Nanobody substitutions against an EndoIII-related endonuclease

The surface of this EndoIII-related endonuclease from Bacillota mixes greasy side chains with acidic ones, across helices and loops. A binder has to cover nonpolar patches without stranding the polar groups beside them.

The target sequence is MVLSNAFSKDAIAVDTHVFRVSNRIGLADSKDVLTTEKQLMEIIPKNLWSISHHLLIYHGRNLCTARKPKCDKCPVKEFCLYFKGRKI

The starting nanobody (VHH) is EVQLVESGGGLVQPGGSLRLSCAASDYTFRINVAGWYRQAPGKGREFVAAIIVPVLTYYADSVKGRFTISRDNSKNTVYLQMNSLRAEDTAVYYCAASFGPDNPGTYWGQGTQVTVSS

Predicted structure:
């Protein structure tokens, strides 16, 4: 995720939190970071890339953690493919 | 091909309220990201509000506190509640949406006119 964070807002920075959360929710569907970045950039308007990055990181740090995600408290659980299909 | 259908526009007095709706014509196309944009006569299209997932929302400064974007998952519909309307809010309002990786790109509606006048 270093490259996206080191450059201008011409890309969405995809760190481990953005990667996990976006793929769990279903905004992306990929096992690699570069493909996830492309998918997010295709569906999120460019003027929202920076704020989307920060919101996804916040969500991943506080609720949608790698271990024992707090899905019972997640405000998007009824939308989330991970919660609905129990994706690993 | 899926279409986005806006509704709810109309003529309203300053200080009034309107609720715009944006629905996908095909329910199998789940809206993942949606936004509202507006274009006043003689001006460029400008950003108004967006919703990335049901709870991640963002607003242009000019509409913060007056406009609320929301989503009804059961109806696959996105709303823009517009309160405390002003003459400068007069514009054609367009819905834009993205449906996810299987259906890439941004889809646009045809627009709905909002006119704020005495």
């Amino acid at each position: 995720m270093v490259l996206s964070n080191a450059f201008s807002k011409d890309a969405i920075a995809v760190d481990t939190h953005v990667f996990r959360v976006s793929n769990r929710i279903g905004l992306a569907d990929s096992k690699d970071v570069l493909t996830t970045e492309k998918q997010l950039m295709e569906i999120i308007p460019k003027n929202l890339w920076s704020i989307s990055h920060h919101l996804l990181i916040y969500h991943g740090r506080n609720l949608c953690t790698a271990r024992k995600p707090k899905c019972d408290k997640c405000p998007v659980k009824e939308f989330c493919l991970y919660f609905k299909g129990r994706k690993i | 091909e899926v279409q986005l259908v806006e509704s709810g526009g109309g003529l309203v007095q300053p200080g009034g309220s309107l609720r715009l709706s944006c629905a996908a014509s095909d329910y199998t196309f789940r809206i993942n990201v949606a936004g509202w944009y507006r274009q006043a006569p003689g001006k460029g299209r400008e950003f108004v509000a967006a919703i990335i997932v049901p709870v991640l929302t963002y607003y242009a400064d000019s509409v913060k506190g007056r406009f609320t974007i929301s989503r009804d998952n059961s109806k696959n519909t996105v709303y823009l509640q517009m309160n405390s309307l002003r003459a400068e809010d007069t514009a054609v309002y367009y819905c834009a949406a993205s449906f996810g990786p299987d259906n890439p790109g941004t889809y646009w509606g045809q627009g709905t006119q909002v006119t704020v006048s005495s």

Residues are numbered sequentially along each chain, not by an antibody scheme. All structures and outcomes are computed, and none is confirmed by experiment. Substitutions are always in the binder. The starting design is the first running best, and it has no reliably predicted binding position.

The first step is V33F+L56E+P104E+G105A, spread over all three CDR loops, where no contacts can yet be assigned. After these substitutions, the binder shows a predicted loss in affinity relative to the running best. Its placement stays uncertain, so no contact explains the loss.

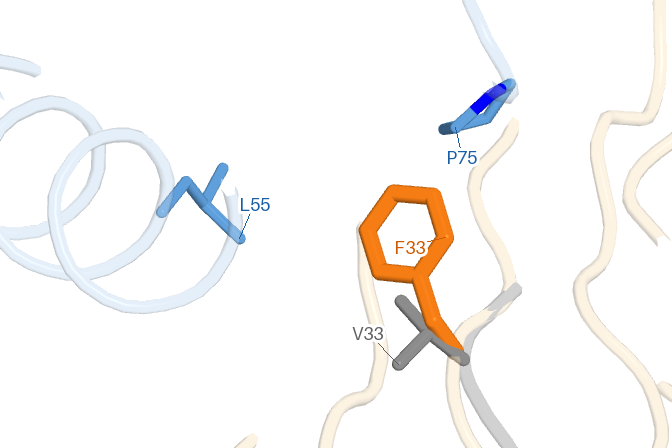
V33F near target Leu55 and Pro75, with the old binder laid onto the new pose; old side chains are gray, new ones orange and target residues blue. Throughout, dashed lines are the polar contacts of just the one model drawn; a bond that most other predictions lack is treated as absent in the text.

Next, I31F+I52F+L56F+Y58K puts phenylalanines in CDR1 and CDR2 and swaps a CDR2 tyrosine for lysine, all at positions without known partners. The complex is predicted to be less tight than the running best. The added aromatic surface yields no dependable pose.

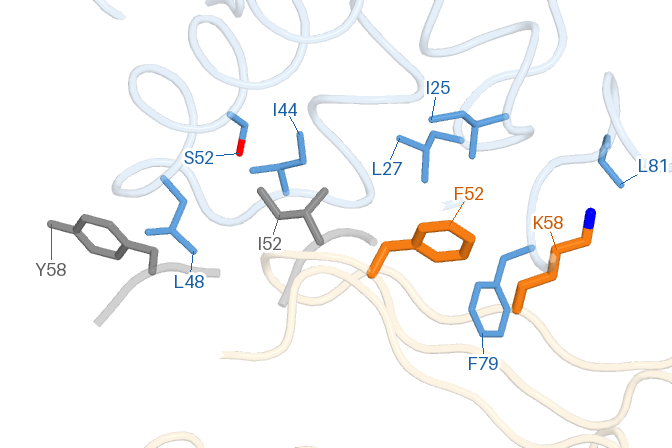
I52F and Y58K with target Ile25, Leu27, Ile44, Leu48, Ser52, Phe79 and Leu81.

S98N replaces a CDR3 hydroxyl, so far without an assigned contact, with a larger amide. Should the binder carry it, its affinity is expected to fall. The binder remains unplaced and the cause is unclear.

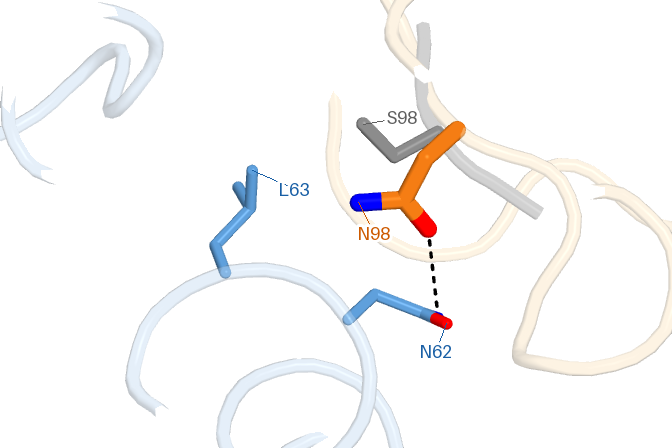
S98N near target Asn62 and Leu63, with the old binder laid onto the new pose.

G105Y puts a ring on a CDR3 glycine that also has no known partner. Afterward the binder shows a computed loss in affinity. Tyrosine restricts a backbone more than glycine does, but without a credible pose that explanation is a guess.

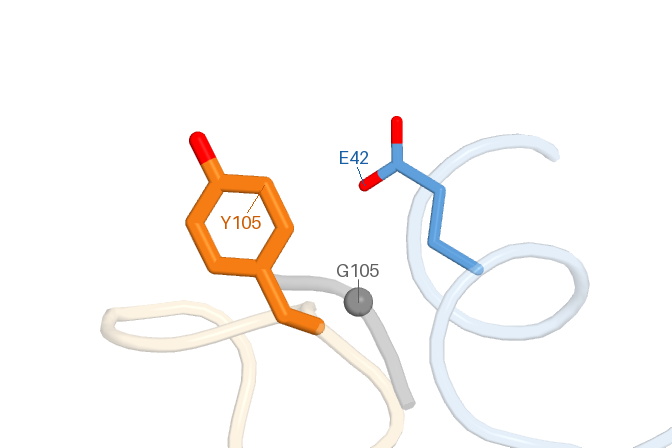
G105Y beside target Glu42.

N32S shortens a polar CDR1 side chain whose contacts are undefined. This variant is predicted to bind more tightly and becomes the running best. A credible pose appears, with Ser32 against target Phe79. The smaller side chain plausibly lets CDR1 settle beside that ring.

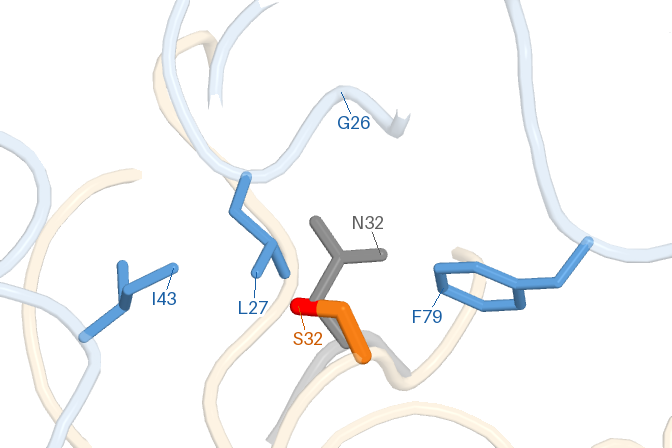
N32S with target Gly26, Leu27, Ile43 and Phe79.

S32G+V55A+L56F+G100L changes that serine, along with Val55, which grazes target Pro75 and Val76, Leu56, which rests on target Leu55, and Gly100, which brushes target Ile43. With this set, predicted affinity falls sharply. The pose becomes unreliable, perhaps through lost packing at 32 or crowding at 56 or 100.

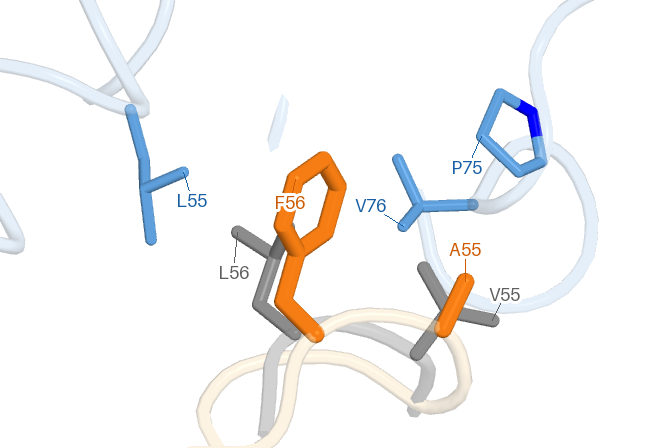
L56F and V55A near target Leu55, Pro75 and Val76, with the variant laid onto the earlier pose.

The next step is A50D+Y58F+S98M+P101V. In CDR2, Ala50 grazes target Leu48 and Tyr58 packs against it. In CDR3, Ser98 lies on target Ile43 and hydrogen-bonds to its backbone, while Pro101 meets target Ala28, Asp29 and Gln39. The binder shows a large predicted loss in affinity, and no clear pose survives. A carboxylate beside leucine may be costly, as may losing the serine hydroxyl, but the effects cannot be separated.

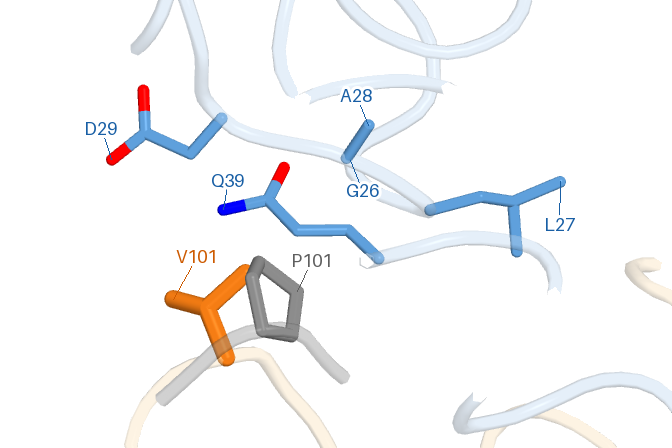
P101V near target Gly26, Leu27, Ala28, Asp29 and Gln39, with the variant laid onto the earlier pose.

P54Y replaces a CDR2 proline that sits against target Val76. The variant is predicted to bind about as tightly as the running best, which stays in place. Tyr54 reaches target Phe79, while binder Arg30, Val33 and Arg71 lose their packing with target Leu81, Ile43 and Phe79, respectively. The new aromatic contact seems to offset those losses and little more.

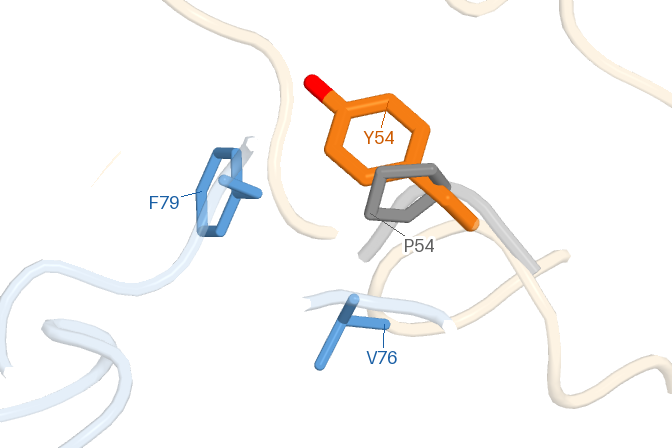
P54Y with target Val76 and Phe79.

S32N+V53D+P54N+G105I alters Ser32 on target Phe79, Val53 on target Val76 and Phe79, and Pro54 on target Val76, as well as Gly105, which shares a backbone hydrogen bond with target Glu42. Should the binder carry these, its affinity is expected to drop steeply. Its placement is again uncertain. Restoring Asn32 undoes the earlier helpful change, and Asp53 would bring charge into a nonpolar patch, so either could contribute.

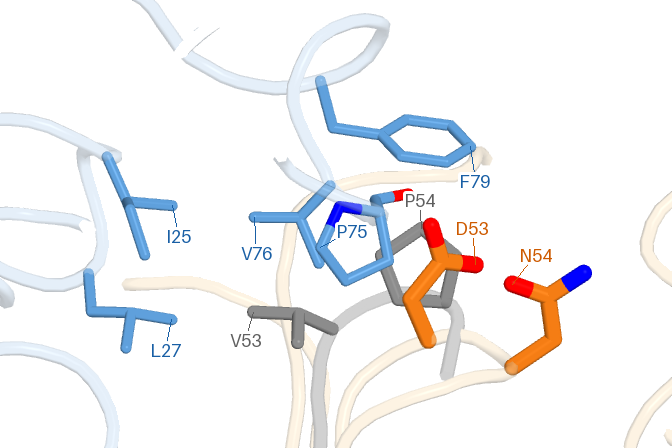
V53D and P54N with target Ile25, Leu27, Pro75, Val76 and Phe79.

V53A alone trims the valine that touches target Val76 and Phe79. The result is a large computed loss in affinity, with no trustworthy pose. In this version of the binder, the valine's methyl groups apparently supply packing that nothing else replaces.

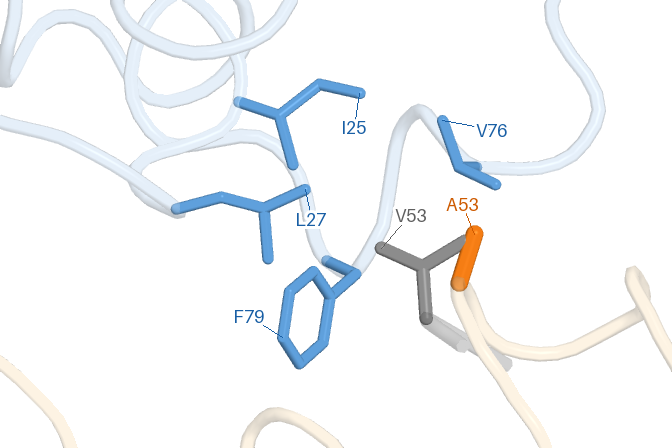
V53A near target Ile25, Leu27, Val76 and Phe79, with the variant laid onto the earlier pose.

R30K+S32N+V53A+S98R changes Ser32 and Val53 at target Phe79, and Ser98 at target Ile43. It also replaces CDR1 Arg30, which hydrogen-bonds to the backbone of target Phe79 and packs against that residue and Leu81. The complex is predicted to be far less tight, and the pose is lost. Asn32 and Ala53 are already unfavorable in this setting, so the step says little about Lys30 or Arg98.

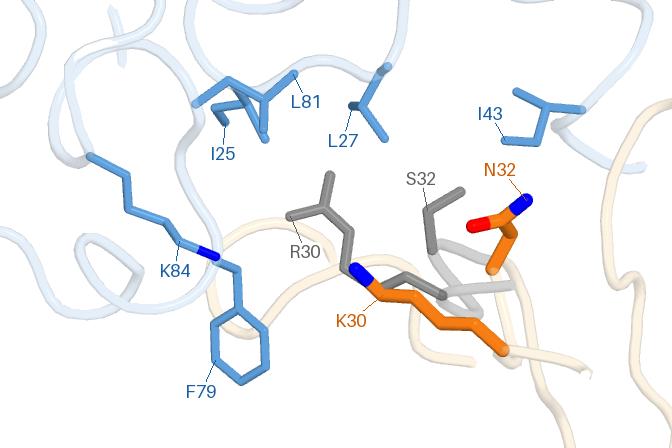
S32N and R30K with target Ile25, Leu27, Ile43, Phe79, Leu81 and Lys84.

R30F exchanges the same arginine, with its hydrogen bond and its packing on target Phe79 and Leu81, for an aromatic ring. Predicted affinity falls sharply and the binder has no settled position. Phenylalanine cannot donate a side-chain hydrogen bond, which suggests that nonpolar contact is not enough here.

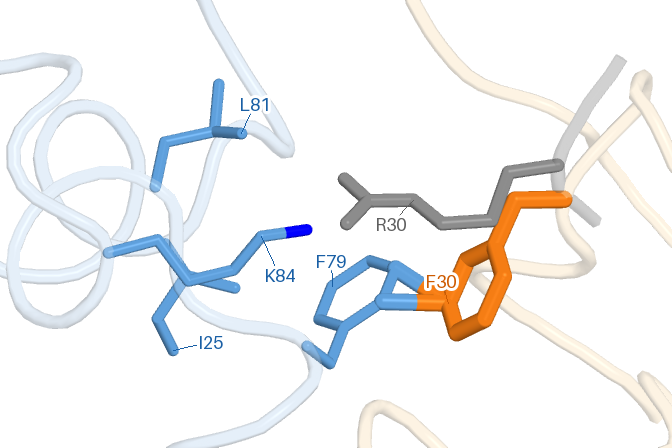
R30F with target Ile25, Phe79, Leu81 and Lys84.

R30T+V53F+G105N+T106A involves Arg30 and Val53 around target Phe79, Gly105 with its backbone bond to target Glu42, and Thr106, which just reaches that glutamate. After this step, the modelled affinity is far below that of the running best, and the pose is unresolved. Threonine probably lacks the arginine's reach, and Phe53 may overfill its space, though neither is tested alone.

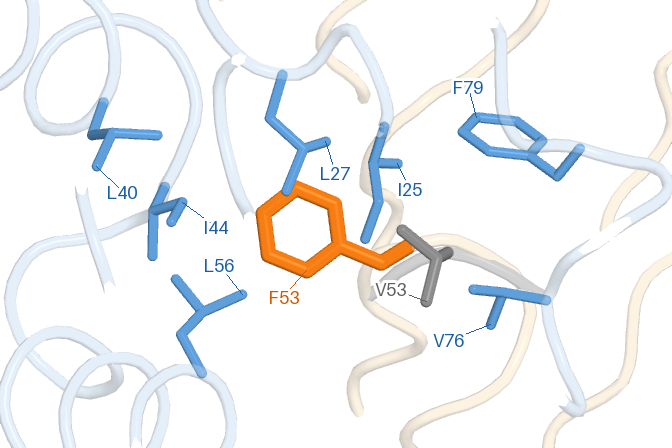
V53F near target Ile25, Leu27, Leu40, Ile44, Leu56, Val76 and Phe79, with the variant laid onto the earlier pose.

V53E+Y58S+S98G+P101M replaces the binder residues lying on target Val76 and Phe79, on Leu48, on Ile43, and on Ala28, Asp29 and Gln39, in that order. This variant is predicted to bind much less tightly, and it cannot be placed with confidence. The likely trouble is some combination of charge in a greasy patch and lost packing at 58 and 98.

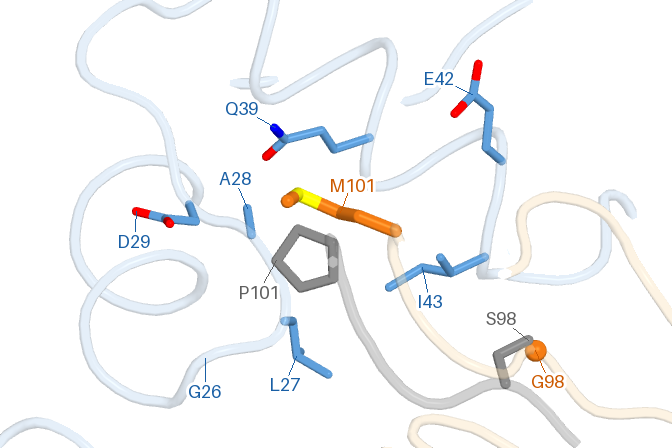
P101M and S98G with target Gly26, Leu27, Ala28, Asp29, Gln39, Glu42 and Ile43.

F29S+D102R changes CDR1 Phe29, which has no lasting contact with the target, and CDR3 Asp102, which sits near the like charge of target Asp29. Should the binder carry both, its affinity is expected to rise, and this variant becomes the running best. Neither new residue makes a steady contact, but Val53 gains packing on target Ile25. Relief of repulsion between the aspartates is a plausible reason, although Ser29 may also contribute.

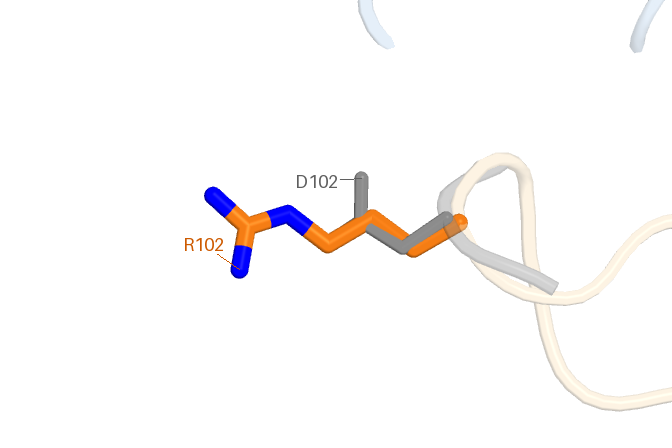
D102R, with no target residue close enough to be drawn.

V53A+P54Y+G100S+G105K follows. At this point Val53 touches target Ile25, Leu27, Val76 and Phe79, and Pro54 touches the latter two. Gly100 brushes target Ile43, and Gly105 keeps its backbone bond with target Glu42. After these substitutions, the binder shows a large predicted gain in affinity, and the variant becomes the running best.

Ala53 keeps target Val76 and Phe79, and Tyr54 lies against target Glu78 and Phe79. Ser100 packs against target Leu27 and hydrogen-bonds to its backbone, while Lys105 only grazes target Glu42. Binder Arg30 gains a bond to the backbone of target Gly26, and framework Phe47 reaches target Pro45. In exchange, binder Ile52 and Leu56 leave target Leu48 and Leu55, and Ser98 loses its hydrogen bond.

Taken singly in the earlier binder, V53A is strongly unfavorable and P54Y is neutral, so context matters. Tyr54 and Ser100 may make up for the packing that alanine gives away, but no one substitution can be credited.

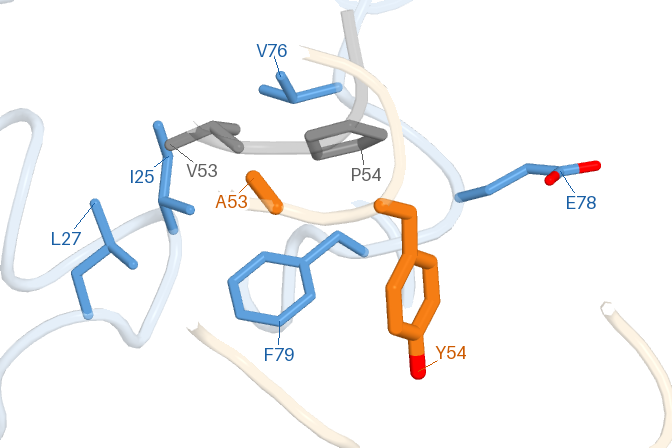
V53A and P54Y with target Ile25, Leu27, Val76, Glu78 and Phe79.

This last variant is the best overall. It carries F29S+N32S+V53A+P54Y+G100S+D102R+G105K, has a confidently modelled interface, and is predicted to bind far better than the start.

Its sequence is EVQLVESGGGLVQPGGSLRLSCAASDYTSRISVAGWYRQAPGKGREFVAAIIAYVLTYYADSVKGRFTISRDNSKNTVYLQMNSLRAEDTAVYYCAASFSPRNPKTYWGQGTQVTVSS

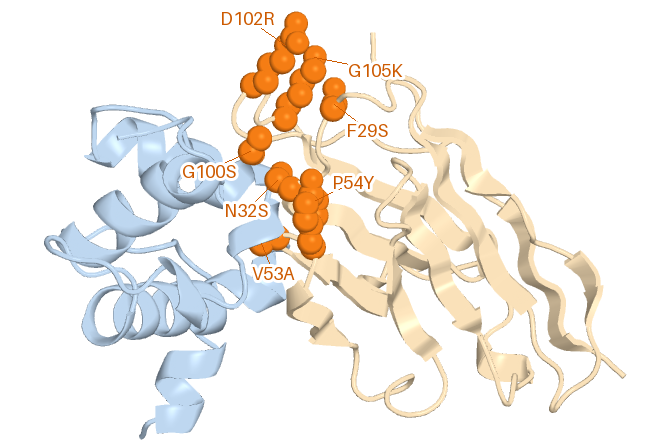
The whole final complex, with the target pale blue, the binder pale orange and side chains that differ from the start as orange spheres.

The predictions favor a binder that surrounds target Phe79, using a small serine at 32, a compact nonpolar residue at 53 and, in the best combination, tyrosine at 54. They favor arginine at 30, which can both pack against target Phe79 and Leu81 and donate a hydrogen bond to the target backbone. Binder Phe47 and Tyr58 provide aromatic cover for target Leu48, and binder Val33 and Ser98 sit on target Ile43. In CDR3, the hydroxyls of Ser100 and Thr106 suit the backbone of target Leu27 and Glu42, while Pro101 and Pro104 rest on the target around Asp29 and Gln39.

The predictions disfavor asparagine at 32, phenylalanine at 30, and alanine at 53 without accompanying changes. Less certainly, because the evidence comes from combined substitutions, they argue against an acidic or bulky residue at 53 and against a negative charge at 102, close to target Asp29.